# Fitting a helical minibinder to a DUF305 protein

Methionine turns up again and again on one face of our target, a DUF305 domain-containing protein from Deinococcaceae. Its flexible, oily side chain shares this largely helical site with leucines, arginines and smaller polar residues.

The target sequence is: MNVRLFLVGLTALALVGAPARAQMDHSMHTATPDTAPLSRLSGKAFDRAYLSMMVAHHQGALAMTRAVQARLTDPQVKSWAAAILREQTREIDSMNAWLRTLGGADTNAQRLMAGSMQGMTARLSAAGNADQAFVTQMLPHHASAVDMANLALQKSSDARVLKLSRSIIRAQADEMYAFRLWRAPRR

The starting binder, with 89 residues and three helices, is: DEEEEFFKIMKLYFEYKFGFDSLASELDSEEDLEKKIEILQKLIELREQFEKKAKEDGLEEYLANKLEYFDSIIAENAEAIEEEIEKNQ

Backbone model:
């Protein structure tokens, strides 16, 4: 295979539509593609949509974990899976309780997130190495939650939402860091 | 109507983005150069399928910003693979 010619073609295609890498990272702080449904909202509407998307997002993590849990063999990965099941179930319960005080779930926001989680679960179910697949797939799942929570810290005035969002960022960023170390040190 | 189009593009984008991010995470964990190239090809294919589907659905107005994300990840990984090939020569 002529890898150099292939990569030159790929690079040319990517450069036609791609901005500088560092500039793309900076744009994610205010209105990233993951947060666009949220960034256009404010006040109670923002809080309802954010909590509804985060509930669906957490439900996706539970589904992903349950789909692969029996196949996990690494004790550390098993420990992370158990913690995700426990902690995200508690957070779902809290968010649902708060949604009831905010006029109920935003069903469009909920469906938007729920639909996209199915693909991640399917990839986990099909994977040959369950431990590797769990860590690999949970990483972008956590990144998405951190992005949404970062926007909530900027836009929400609800103390419960602010406190939860900080907690999500701390816990899931710590897990993302740990996931990267778990994959990397095999060399 | 504009709200309906916004919802449509976001739904489509999320479906492709999670698949894209899954492959990108897989590429980041892959050590075999030939497999890295295969995964990069799949990333490009997903990006093209998303663009094609969005255009077919009349959603071009929202497309550029979403493509910028995909294209930056593709470019970053293409550069890394190219450097690895040069390093091994």
């Amino acid at each position: 295979m002529n890898v150099r010619l292939f990569l030159v073609g790929l690079t040319a295609l990517a450069l036609v539509g791609a901005p500088a890498r560092a500039q793309m990272d900076h744009s994610m702080h205010t209105a990233t593609p993951d947060t666009a449904p949220l960034s256009r909202l404010s006040g109670k509407a923002f809080d309802r949509a954010y909590l509804s998307m985060m509930v669906a997002h957490h439900q996706g993590a539970l589904a992903m974990t349950r789909a692969v849990q029996a196949r996990l063999t690494d004790p550390q990965v098993k420990s992370w899976a158990a913690a995700i099941l426990r902690e995200q179930t508690r957070e779902i319960d809290s968010m649902n309780a708060w949604l009831r005080t905010l006029g109920g779930a935003d069903t469009n926001a909920q469906r938007l997130m729920a639909g996209s989680m199915q693909g991640m679960t399917a990839r986990l179910s099909a994977a040959g190495n369950a431990d590797q697949a769990f860590v690999t797939q949970m990483l972008p799942h956590h990144a998405s939650a951190v992005d949404m929570a970062n926007l909530a810290l900027q836009k929400s005035s609800d103390a419960r939402v602010l406190k939860l969002s900080r907690s999500i960022i701390r816990a899931q960023a710590d897990e993302m860091y740990a996931f990267r170390l778990w994959r990397a040190p095999r060399r | 109507d504009e709200e309906e189009e916004f919802f449509k593009i976001m739904k489509l984008y999320f479906e492709y983005k999670f698949g894209f991010d899954s492959l990108a995470s897989e590429l980041d964990s892959e050590e075999d150069l030939e497999k890295k190239i295969e995964i990069l090809q799949k990333l490009i294919e997903l990006r093209e399928q998303f663009e094609k589907k969005a255009k077919e659905d009349g959603l071009e107005e929202y497309l550029a910003n979403k493509l910028e994300y995909f294209d930056s990840i593709i470019a970053e990984n293409a550069e890394a693979i190219e450097e690895e090939i040069e390093k091994n020569q």

All structures and binding outcomes here are predicted from modeled complexes, not measured. Each variant is made by editing the binder, always from the best design so far.

## The end of helix 1 and the side of helix 3

Does serine 29 to valine push affinity up or down? Neither direction, the prediction suggests. Both side chains rest against the target's Arg183 from the end of helix 1, so the hydroxyl seems dispensable. Elsewhere, the binder's Lys17 loses its salt bridge to the target's Asp34 at no evident net cost. The serine stays.

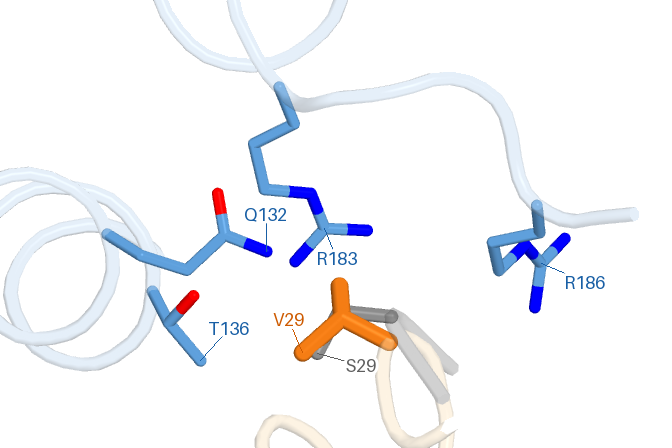
Serine 29 to valine near the target's Thr136 and Arg183, with the old side chain gray, the new one orange and target residues blue. Each close-up shows one of several predicted models, with close polar atoms joined by dashes; the description keeps to bonds found in a majority of the models.

Does glutamate 76 to arginine improve binding, or is it a liability? Neither; it is predicted to be neutral. This helix 3 position has no lasting contact with the target before or after, which may be why reversing its charge matters little.

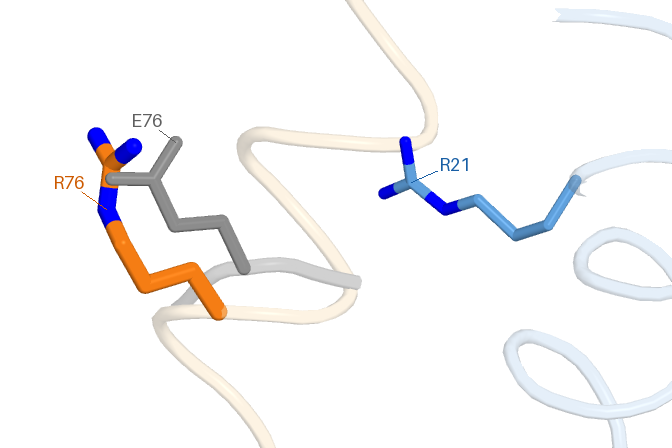
Glutamate 76 to arginine, shown with the target's Arg21.

How would binding shift with glutamate 76 to lysine? It is not expected to shift. Lysine, like arginine, finds no steady partner on the target, and neither edit is kept.

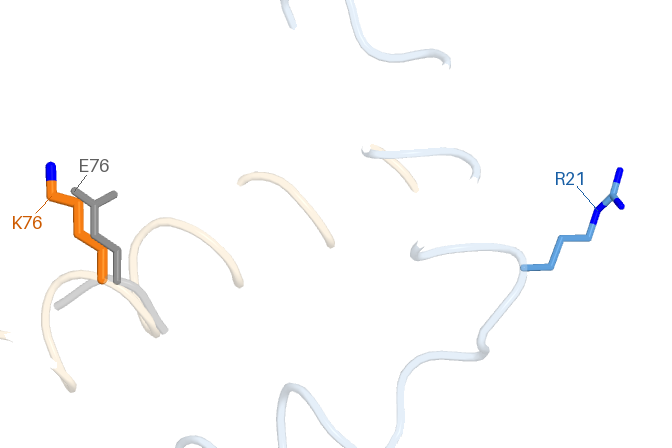
Glutamate 76 to lysine, shown with the target's Arg21.

Can you tell how binding moves, if at all, with glutamate 26 to serine? Predicted binding shifts downward. The glutamate only grazes the target's Thr136, yet the variant cannot be placed reliably on the target. So faint a contact does not explain the loss, though serine may support helix 1 less well.

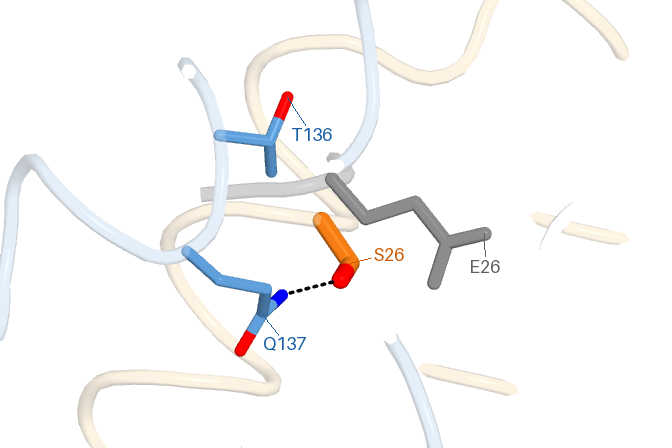
Glutamate 26 to serine beside the target's Thr136 and Gln137.

## The middle of helix 1 and the loop beyond

Compare the best design so far with a variant combining glutamate 5 to aspartate, phenylalanine 18 to alanine and isoleucine 37 to leucine: which binds more tightly? The unedited design does, in the prediction.

On helix 1, Glu5 has no steady partner, while Phe18 nestles among the target's Met113, Ser116, Met117, Met120 and Ser144. Ile37 on helix 2 meets the target's Val3 and Phe6. The variant has no convincing bound arrangement. Losing the ring is the likeliest cause, but the three edits are not separated here.

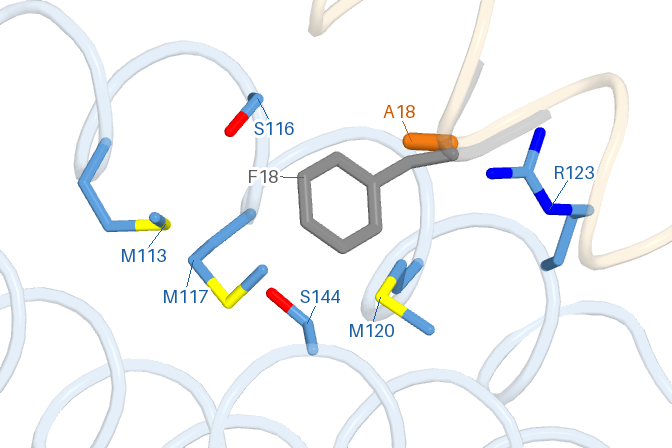
Phenylalanine 18 to alanine, laid onto the earlier design's pose among the target's Met113, Met117 and Met120.

Does glutamate 31 to methionine make a better binder? No, the two are predicted to be on par. This loop residue gives up its contact with the target's Arg187, suggesting that the contact contributes little. The edit is not kept.

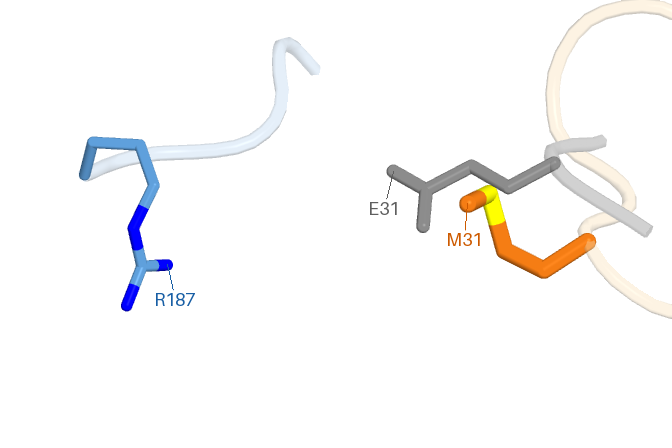
Glutamate 31 to methionine, shown with the target's Arg187.

Would you expect phenylalanine 18 to glycine to push affinity up or down? Down, according to the model, which no longer settles on a pose. Glycine removes the ring that the target's methionines fold around, and it also tends to loosen helices. Either effect could contribute.

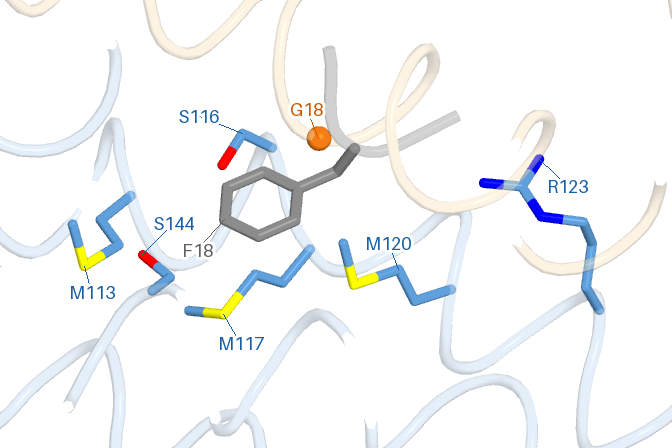
Phenylalanine 18 to glycine among the target's Met113, Met117 and Met120.

Is serine 22 to lysine a help or a liability? It is a predicted liability. One turn along helix 1 from Phe18, the serine hydrogen-bonds to the target's Arg123 and Gln137. With lysine, the binder's placement becomes uncertain, plausibly because a long, positive side chain fits poorly beside an arginine.

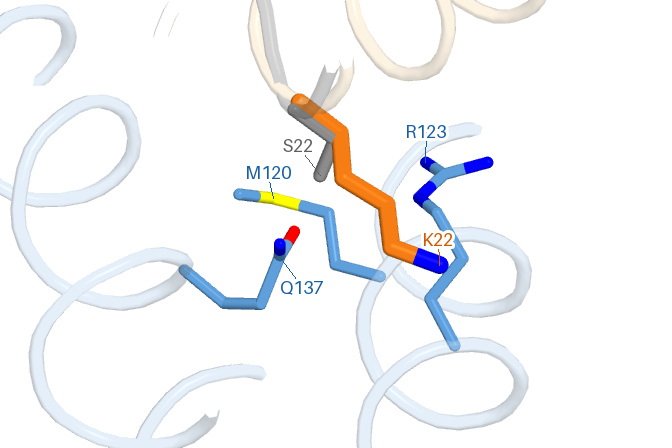
Serine 22 to lysine, laid onto the earlier design's pose beside the target's Met120, Arg123 and Gln137.

## The first turns of helix 1 and the neighboring helices

How would binding shift if the binder took on phenylalanine 7 to tryptophan, serine 22 to aspartate and isoleucine 74 to lysine? It is expected to weaken.

Before the edits, Phe7 on helix 1 lies against the target's Asn108 and Leu112, Ser22 makes its hydrogen bonds, and Ile74 on helix 3 brushes the target's Ala14. Afterward there is no dependable pose. Tryptophan's bulk or disrupted bonding at position 22 could be responsible, but no single edit can be blamed. The starting binder remains the best design so far.

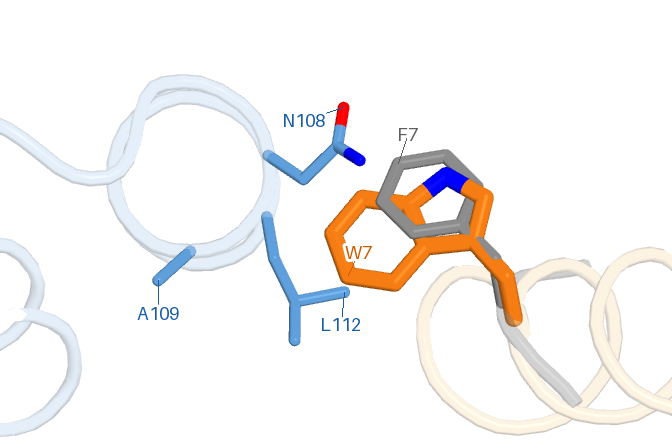
Phenylalanine 7 to tryptophan, laid onto the earlier design's pose beside the target's Asn108, Ala109 and Leu112.

How does binding move, if at all, with glutamate 15 to lysine? Predicted binding shifts upward, and this variant becomes the best design so far.

Either residue only skims the target's Ser116 from helix 1, so direct contact does not explain the gain. The binder does change its seating: its Met10, Ser22 and Leu23 now reach the target's Ala109, Met120 and Arg123, respectively. Meanwhile, its Lys17 and Ser72 stop packing against the target's Asp34 and Met24. The charge reversal may favor this new fit indirectly.

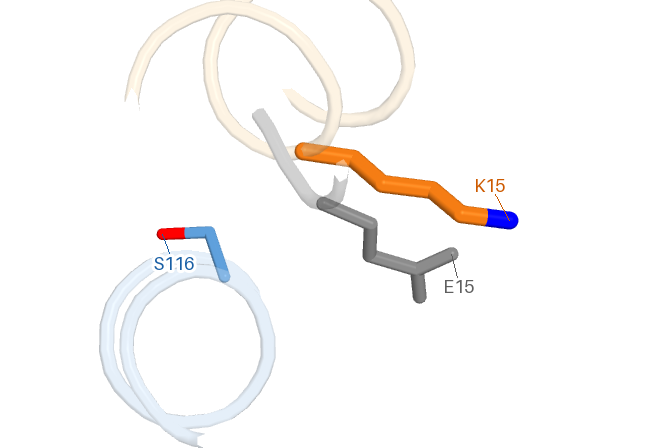
Glutamate 15 to lysine beside the target's Ser116.

Which binds more tightly, a variant with phenylalanine 6 to isoleucine or the best design so far? The model favors the existing design. Near the start of helix 1, the ring leans on the target's Pro37 and Leu41, whereas the smaller isoleucine meets Arg40. The pose moves, and the binder's Met10 and Ser22 lose packing contacts, so the cost may spread along the helix.

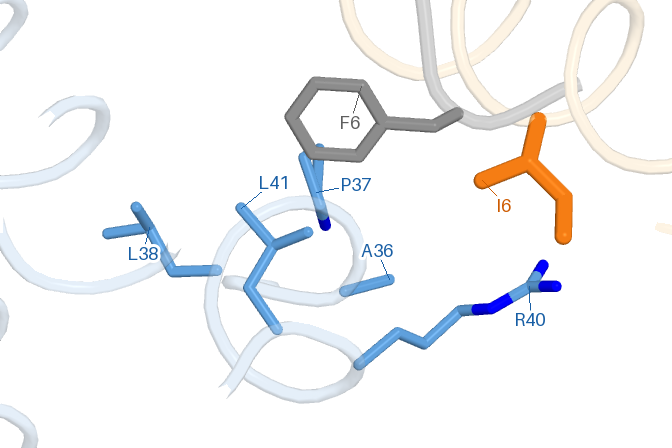
Phenylalanine 6 to isoleucine near the target's Pro37, Arg40 and Leu41.

Do serine 29 to threonine, isoleucine 37 to methionine and isoleucine 74 to tyrosine together make a better binder? No, a poorer one is predicted. Each helix takes an edit: Ser29 touches the target's Arg183, Ile37 touches its Val3, and Ile74 has no steady partner. The variant yields no trustworthy pose, and these contacts do not reveal which edit is responsible.

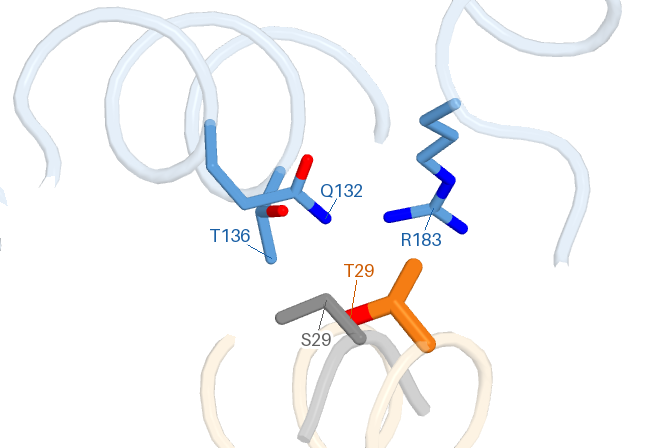
Serine 29 to threonine near the target's Gln132, Thr136 and Arg183.

## Aromatic contacts and the length of helix 3

Does tyrosine 62 to glutamate send affinity up or down? Computed affinity goes down. On helix 3, the tyrosine lies against the target's Arg40. Glutamate could in principle form a salt bridge there, but it hardly reaches the arginine. The broad ring apparently offers more than an opposite charge does.

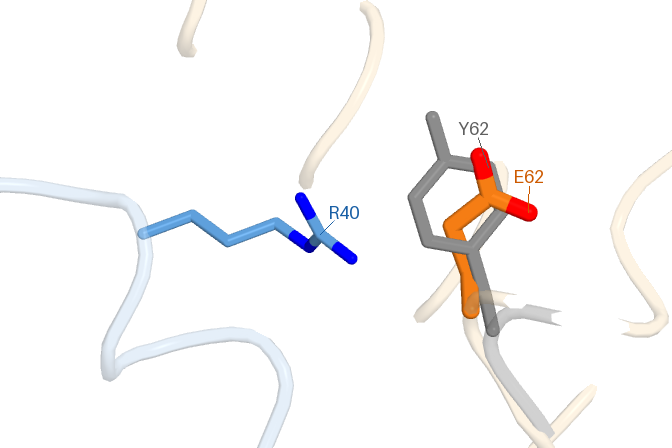
Tyrosine 62 to glutamate beside the target's Arg40.

Does phenylalanine 18 to valine improve binding, or is it a liability? It is a severe liability in the prediction, leaving no clear bound pose. In the best design so far, the ring reaches the target's His57 as well as the methionine cluster. Valine is hydrophobic too, so the pocket probably needs the ring's size and shape, which alanine and glycine also lack.

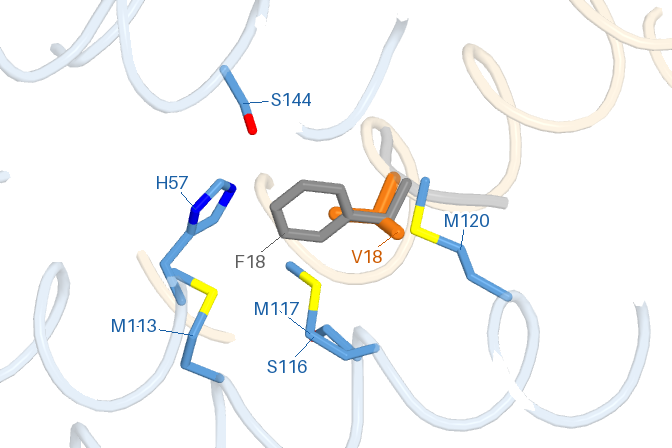
Phenylalanine 18 to valine among the target's His57, Met113, Met117 and Met120.

What would glutamate 79 to tyrosine do to binding? It would likely weaken it, the model says. Neither side chain on helix 3 holds a contact with the target, and the binder's Lys17 even regains packing against the target's Asp34. The contacts leave this result unexplained, and the glutamate stays.

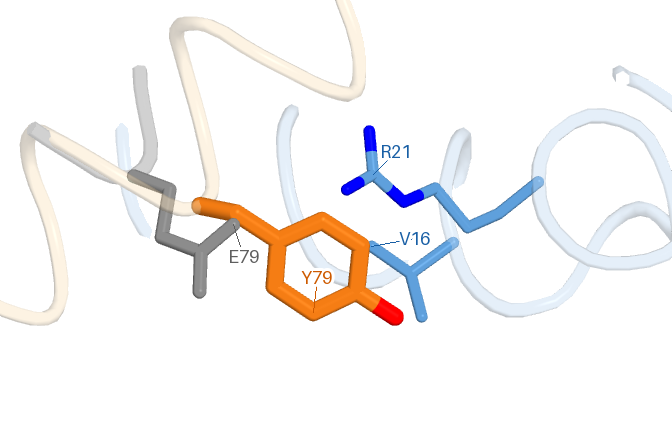
Glutamate 79 to tyrosine, shown with the target's Val16 and Arg21.

Can you tell how binding shifts, if at all, with phenylalanine 7 to tyrosine? Predicted binding shifts sharply upward, and the edit joins Lys15 in the best design so far.

The ring keeps its place against the target's Asp106, Asn108, Ala109 and Leu112, while the new hydroxyl forms a hydrogen bond to Asp106. Aspartate is a good acceptor for a tyrosine hydroxyl, and adding that bond without sacrificing packing probably accounts for the large gain.

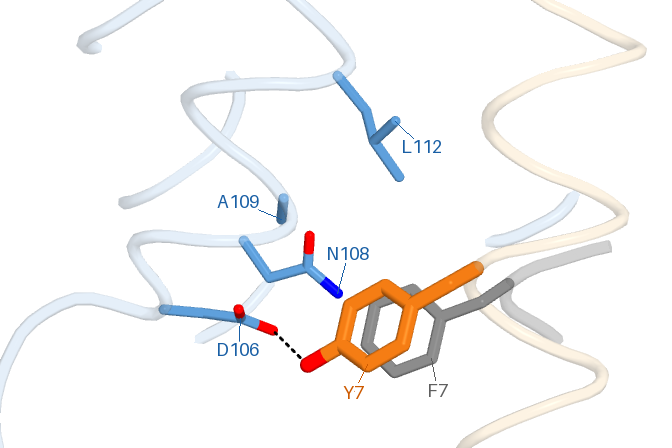
Phenylalanine 7 to tyrosine beside the target's Asp106, Asn108, Ala109 and Leu112.

Set a variant with glutamate 82 to leucine against the best design so far: which binds more tightly? Neither; their predictions look equivalent. The glutamate has no steady partner, whereas leucine reaches from helix 3 to the target's Leu7 and Val8. The added hydrophobic contact brings no apparent benefit, and the edit is not kept.

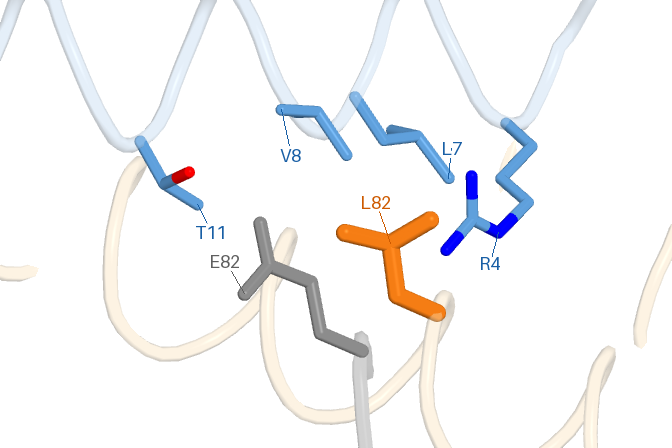
Glutamate 82 to leucine near the target's Arg4, Leu7, Val8 and Thr11.

Is a variant with phenylalanine 6 to isoleucine, asparagine 65 to arginine and alanine 75 to lysine a better binder? Yes, it is predicted to be better, and all three edits are kept.

The binder's Ile6 retains the target's Leu41 and trades Pro37 for Arg40. On helix 3, Asn65 only brushes the target's Thr30 and Asp34, but the longer arginine settles against Thr35. Lys75 reaches the target's Leu15, where alanine has no steady contact. Packing also rearranges around the binder's Tyr7, Met10 and Phe14, with both gains and losses.

On its own, the same edit at position 6 lowers predicted binding in the earlier design. The helix 3 edits may outweigh that cost, or neighboring Tyr7 may change what fits. This variant cannot tell us which.

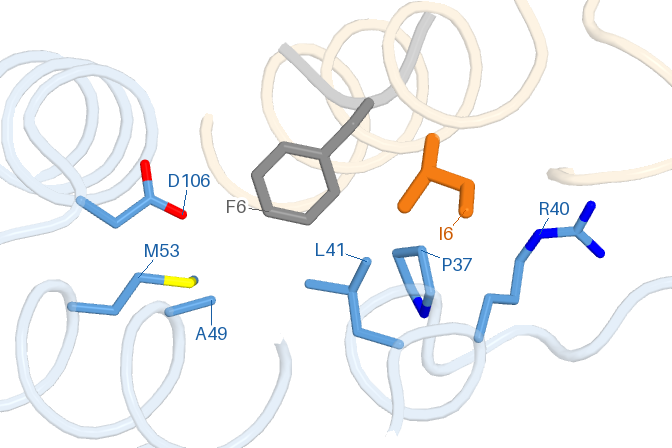
Phenylalanine 6 to isoleucine, shown with the target's Pro37, Arg40, Leu41 and Asp106.

## The whole interface

That variant is the overall best, with far better predicted binding than the start. It carries Ile6, Tyr7, Lys15, Arg65 and Lys75.

Its sequence is: DEEEEIYKIMKLYFKYKFGFDSLASELDSEEDLEKKIEILQKLIELREQFEKKAKEDGLEEYLARKLEYFDSIIKENAEAIEEEIEKNQ

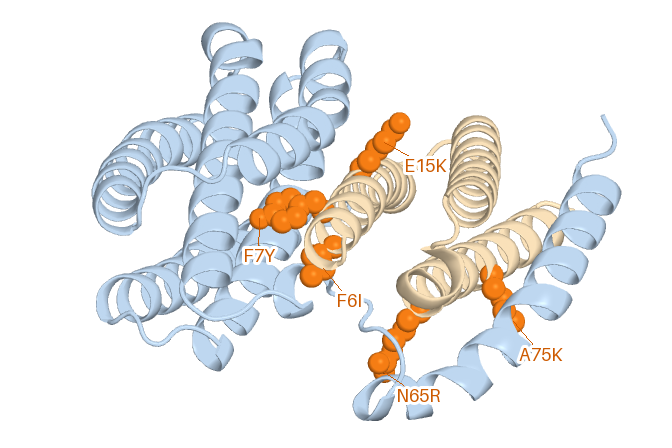
The whole final complex, with the target pale blue, the binder pale orange and the side chains that differ from the start as orange spheres.

The predictions favor an interface carried by binder helix 1. Position 18 wants a large aromatic ring among the target's methionines, and position 7 wants a tyrosine that both packs and hydrogen-bonds to the target's Asp106. Position 22 suits a small polar side chain facing the target's Arg123 and Gln137. Lysine is preferred to glutamate at 15, and on helix 3, tyrosine is preferred to glutamate at 62. Ile6, Arg65 and Lys75 are supported only as a set, alongside Tyr7.

The predictions argue against shrinking binder position 18, putting lysine at 22 or introducing isoleucine at 6 without its companions. The edits tried singly at 29, 31, 76 and 82 change little. Sparse contact does not make a position free to edit, however: the models favor keeping Glu26 over serine and Glu79 over tyrosine, although both glutamates have little or no contact with the target.